Target, carbon monoxide dehydrogenase from an Acidobacteriota bacterium: MKIEGSHLFKSPGEKVWNCLIDPQVLARCIPGCEKLELAGEDSYNAVLKIGIGALKGTFISHIRLQDKQPLSQYKLVVEGEGGLGFLKGEGLIRLAASGAETNVSYSGEVQIGGLIASVGQRMLQGFAKQTISRFFSSLARETEVASESALTSNN

Starting binder, an 88-residue minibinder: HEEEENEKEIKKLFKEFIKLFKKFAKKYDELIEKLDEEENEEVFEEIDKLTAKFAKEFEKIAEKLVKAGASGPQLELMFRIARHEAFP

The site on the target has a helical part, running from Leu115 to Arg141, and a strand-and-loop segment from Gly51 to Lys56. Nonpolar side chains and glycines lie alongside the positively charged Arg122, Lys129, Arg134 and Arg141. The binder meets this surface with three helices and a terminal loop. All structures and outcomes here come from comparing computed models, not from measurement.

## Design 1: L35F/E76R

L35F/E76R is strongly disfavored by the calculation relative to the starting binder. In helix 1, binder Leu35 lies against target Lys129 and Gln130, while Glu76 in helix 3 touches target Leu115. The variant has no reliable placement, so added bulk or the reversed charge could be responsible.

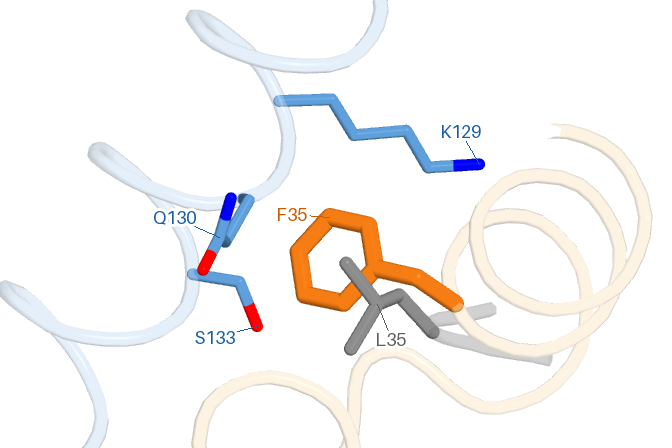
L35F overlaid on the earlier pose near target Lys129, Gln130 and Ser133, with the old side chain gray, the new one orange and target residues blue. In every panel, a dashed line is a polar contact in that particular model; the text counts only contacts that most of the models share.

## Design 2: F87Y

F87Y is predicted to bind better and becomes the working design. In the binder's terminal loop, Phe87 contacts target Arg122 and Met123. Tyrosine keeps only Arg122, and binder Phe21 picks up Met123. A ring with a polar edge may suit the arginine's surroundings, though no new hydrogen bond appears.

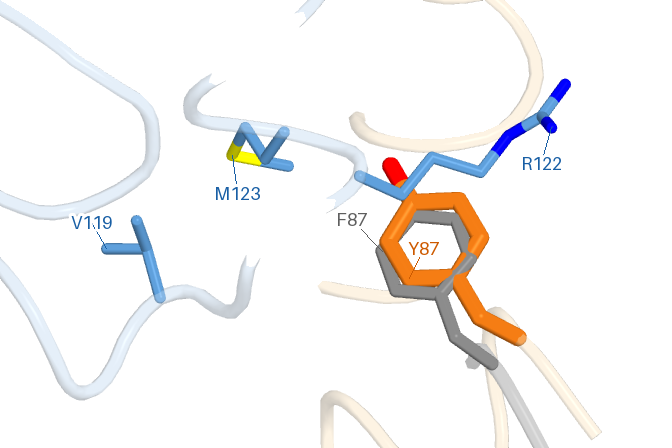
F87Y with target Val119, Arg122 and Met123.

## Design 3: E39A/R83D

E39A/R83D is expected to help, and both mutations are carried forward. Binder loop residue 39 goes from no stable contact to grazing target Ser133. In helix 3, Arg83 touches target Ser118 and Val119 and hydrogen-bonds to the Ser118 backbone, whereas Asp83 rests against Gly120. Binder Phe54 and Phe58 gain contacts along target Gly53 to Leu55. Removing an arginine may suit this positive site, but neither mutation is tested alone.

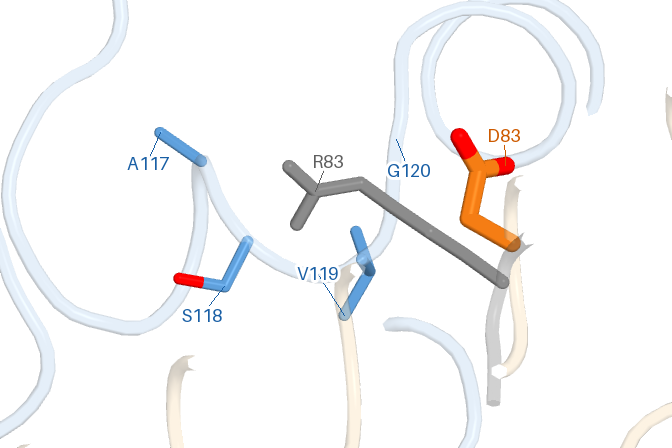
R83D with target Ala117, Ser118, Val119 and Gly120.

## Design 4: I32H/F79S

I32H/F79S ranks far lower than the working design. Binder Ile32 in helix 1 covers target Gly126, Lys129 and Gln130, and Phe79 in helix 3 covers target Leu55, Ser118 and Val119. Both become more polar, plausibly weakening packing, but the model finds no dependable pose to inspect.

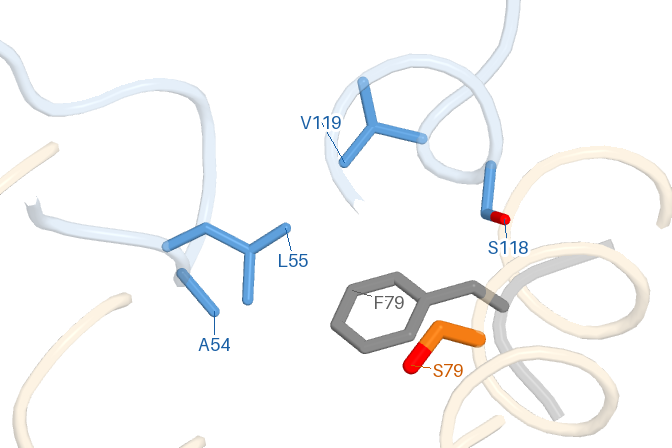
F79S superimposed on the earlier pose, with target Ala54, Leu55, Ser118 and Val119.

## Design 5: F21S/A25G

The calculation heavily disfavors F21S/A25G. Both positions are in binder helix 1, where Phe21 leans on target Met123 and Ala25 just brushes it. Neither replacement holds a steady contact. Uncovering the methionine probably costs hydrophobic burial, and glycine may also loosen the helix.

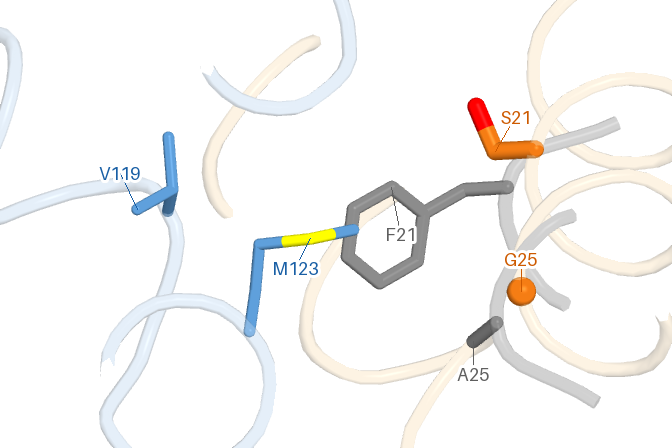
F21S/A25G beside target Val119 and Met123.

## Design 6: D48N/R80L

D48N/R80L is predicted to bind much worse. In binder helix 2, the salt bridge from Asp48 to target Arg134 becomes a hydrogen bond from neutral asparagine. In helix 3, Leu80 loses the faint contact that Arg80 makes with target Ser118. Binder Asp29 also loses its bridge to target Arg122. Weaker charge pairing is a likely cause, though R80L may contribute.

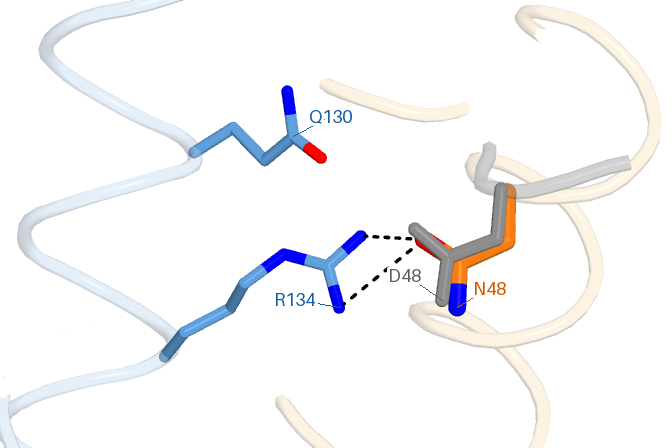
D48N with target Gln130 and Arg134.

## Design 7: Y28M/D36Y

Y28M/D36Y is expected to hurt badly, and its placement is uncertain. In binder helix 1, Tyr28 sits against target Met123 and Gly126 and hydrogen-bonds to the Phe127 backbone, while Asp36 forms a salt bridge with target Lys129. Methionine lacks the ring and hydroxyl, and tyrosine lacks the charge. Either loss could matter.

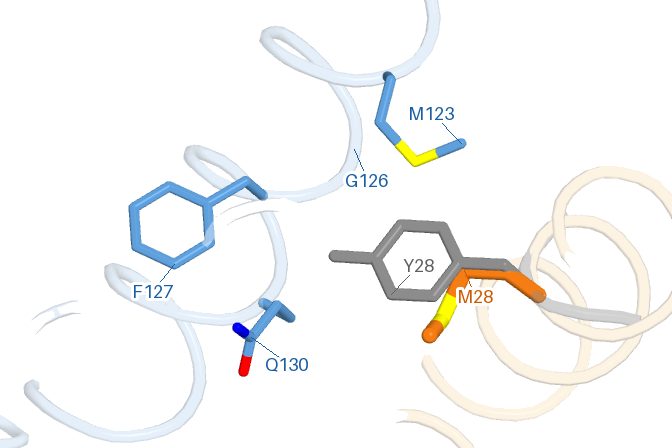
Y28M laid over the earlier pose, with target Met123, Gly126, Phe127 and Gln130.

## Design 8: F44H

F44H ranks lower. Binder Phe44 in helix 2 lies against target Ser133 and Arg134, with a backbone hydrogen bond to the latter. Histidine loses that bond but still touches both residues, reaches target Gln130 and hydrogen-bonds to Ser133. Binder Asp29 and Glu41 lose their bridges to target Arg122 and Arg141, with Glu41 switching to Arg134. The new polar contacts apparently do not repay the loss of a larger nonpolar ring.

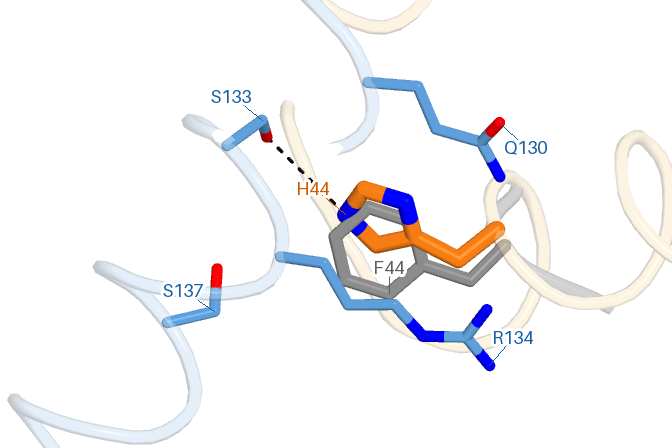
F44H with target Gln130, Ser133, Arg134 and Ser137.

## Design 9: F44D/F58E

F44D/F58E is predicted to be severely deleterious, with no trustworthy pose. Acids replace two rings in binder helix 2: Phe44, by target Ser133 and Arg134, and Phe58, by target Ala54 and Leu55. Negative charge seems a poor substitute for packing even on this positive target, although the two effects cannot be separated.

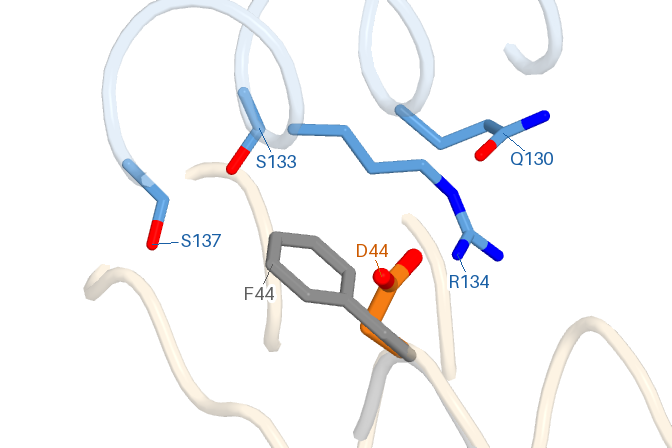
F44D mapped onto the earlier pose, with target Gln130, Ser133, Arg134 and Ser137.

## Design 10: I32Q/A55D

With I32Q/A55D, predicted binding falls sharply. Binder Gln32 only skims target Gly126, Lys129 and Gln130, which isoleucine covers well. In helix 2, binder Ala55 lightly touches target Ala54 and Lys56. Asp55 contacts target Gly53, hydrogen-bonds to the Ala54 backbone and forms a salt bridge with Lys56. However, binder Phe24, Phe54 and Phe58 all lose contacts with that segment, suggesting that the polar gains come at the expense of packing.

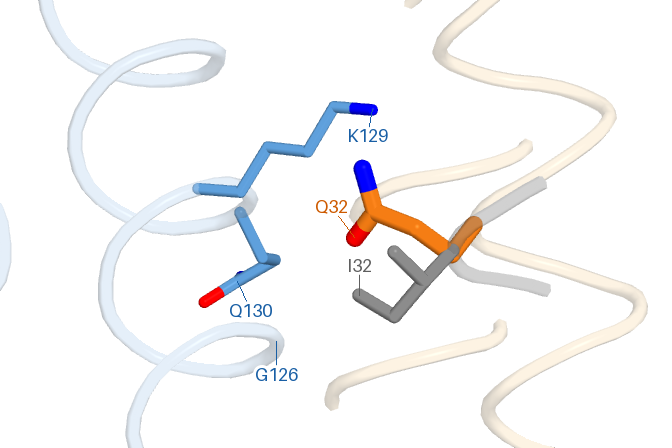
I32Q with target Gly126, Lys129 and Gln130.

## Design 11: F24Y/D83S

F24Y/D83S ranks much lower. Binder Phe24 in helix 1 touches target Gly53 and Met123, and Asp83 touches target Gly120. A hydroxyl in a nonpolar spot or the lost charge might be costly, but the pose is too uncertain to tell.

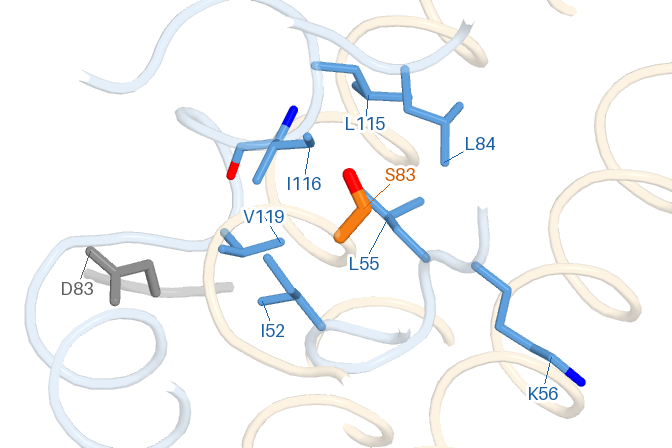
D83S overlaid on the earlier pose, with target residues including Leu55, Leu115, Ile116 and Val119.

## Design 12: E2N/I32F

E2N/I32F is favored by the calculation and becomes the working design, retaining F87Y and E39A/R83D. Binder residue 2, early in helix 1, has no steady target contact before or after. Phe32 keeps target Gly126 and trades Lys129 and Gln130 for Phe127. Binder Tyr28 also reaches that ring, while Phe24 loses its contacts. A flat ring plausibly fits over the glycine and beside the phenylalanine, though a contribution from E2N is not excluded.

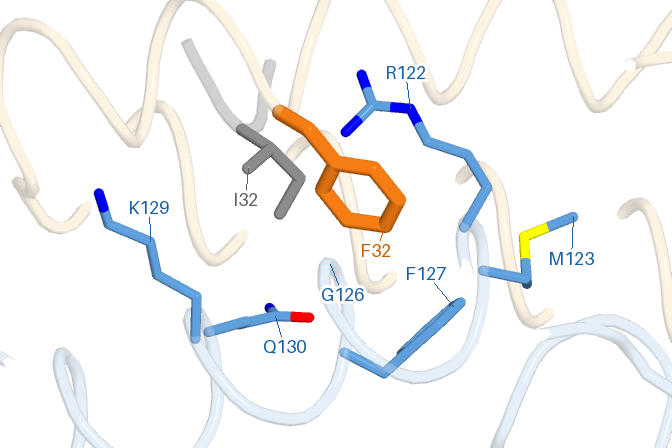
I32F with target residues including Gly126, Phe127, Lys129 and Gln130.

## Design 13: T51Q

T51Q is predicted to be deleterious. Binder Thr51 in helix 2 touches target Phe127. The longer glutamine instead meets target Gly51 and hydrogen-bonds to the backbone of Gly53 and Leu55. Binder Tyr28 and Phe32 also lose Phe127, so enclosing that ring appears to be worth more than the new bonds.

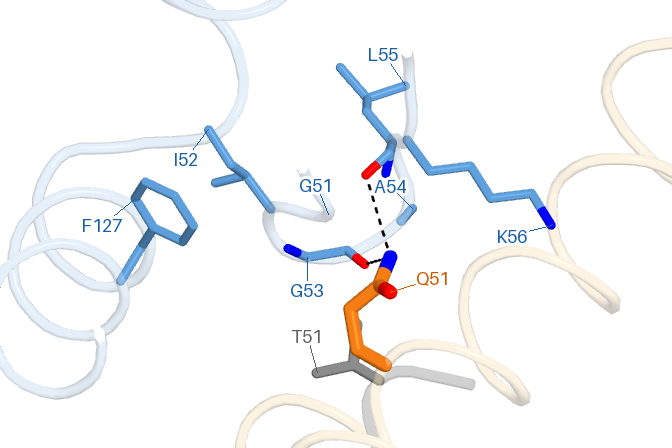
T51Q with target Gly51 through Lys56 and Phe127.

## Design 14: F44H/A55I

F44H/A55I is expected to hurt considerably. Binder His44 hydrogen-bonds to target Ser133, but loses the Ser137 contact and the backbone bond to Gln130 that Phe44 makes here. Binder residue 55 shifts from target Ala54 to Leu55 on becoming isoleucine. Binder Thr51 leaves target Phe127, and the bridge from binder Asp29 to target Arg122 breaks.

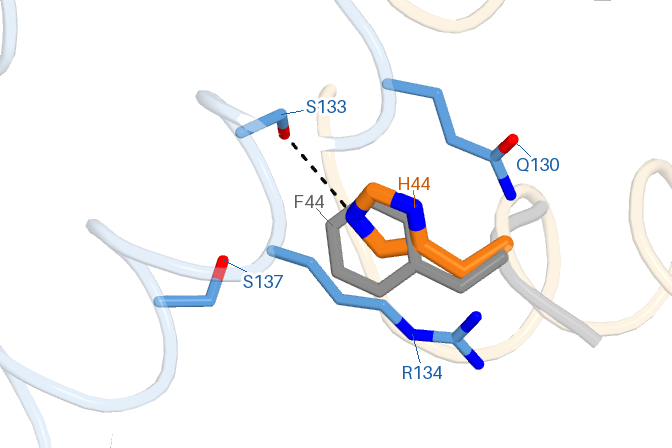
F44H in the double mutant, with target Gln130, Ser133, Arg134 and Ser137.

## Design 15: F44H

F44H alone is predicted to bind worse than the working design. Binder His44 keeps the backbone bond to target Gln130 and adds a hydrogen bond to Ser133, but gives up Ser137, and binder Thr51 again loses target Phe127. The drop is smaller than in design 14, which implies that A55I adds its own penalty there, perhaps through crowding.

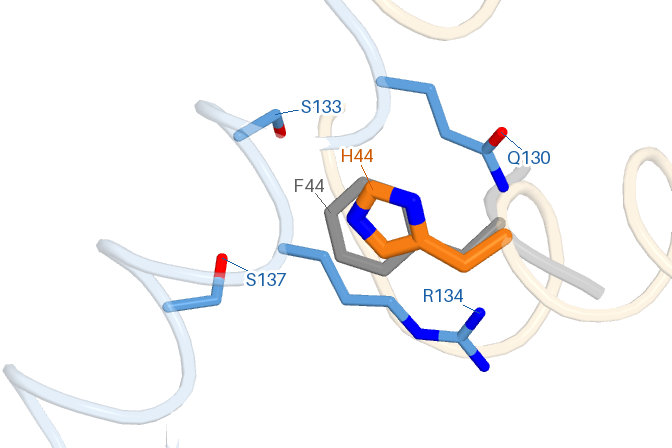
F44H alone, with target Gln130, Ser133, Arg134 and Ser137.

## What the predictions favor

The best overall is design 12, carrying E2N/I32F/E39A/R83D/F87Y. It ranks far higher than the starting binder, and its interface is predicted with confidence.

Final binder: HNEEENEKEIKKLFKEFIKLFKKFAKKYDELFEKLDEEANEEVFEEIDKLTAKFAKEFEKIAEKLVKAGASGPQLELMFRIADHEAYP

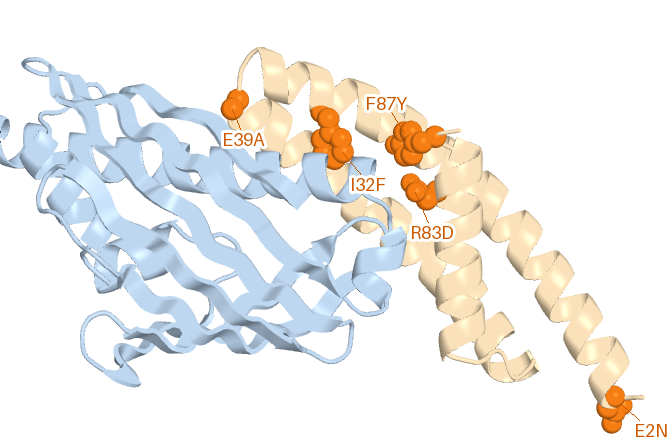
The final complex, with the target pale blue, the binder pale orange and side chains that differ from the start as orange spheres.

The predictions favor aromatic cover over the target's nonpolar surface. Binder Phe21, Tyr28 and Phe32, with the compact Thr51, cover target Met123, Gly126 and Phe127. Binder Phe54, Phe58 and Phe79 cover target Gly53 to Leu55 and the region around Val119, and a small alanine appears to suit binder position 55.

Around this core, the favored design pairs acids with the target's positive residues: binder Asp29 with Arg122, Asp36 with Lys129, Glu41 with Arg141 and Asp48 with Arg134. It also places binder Asp83 by target Gly120.

Single mutations give the clearest preferences: tyrosine over phenylalanine at binder position 87, phenylalanine over histidine at 44, and threonine over glutamine at 51. Other assignments rest on paired mutations or modelled contacts and are less certain. The calculations argue against shrinking the contact rings, neutralizing the paired acids, or trading nonpolar packing for extra hydrogen bonds and salt bridges.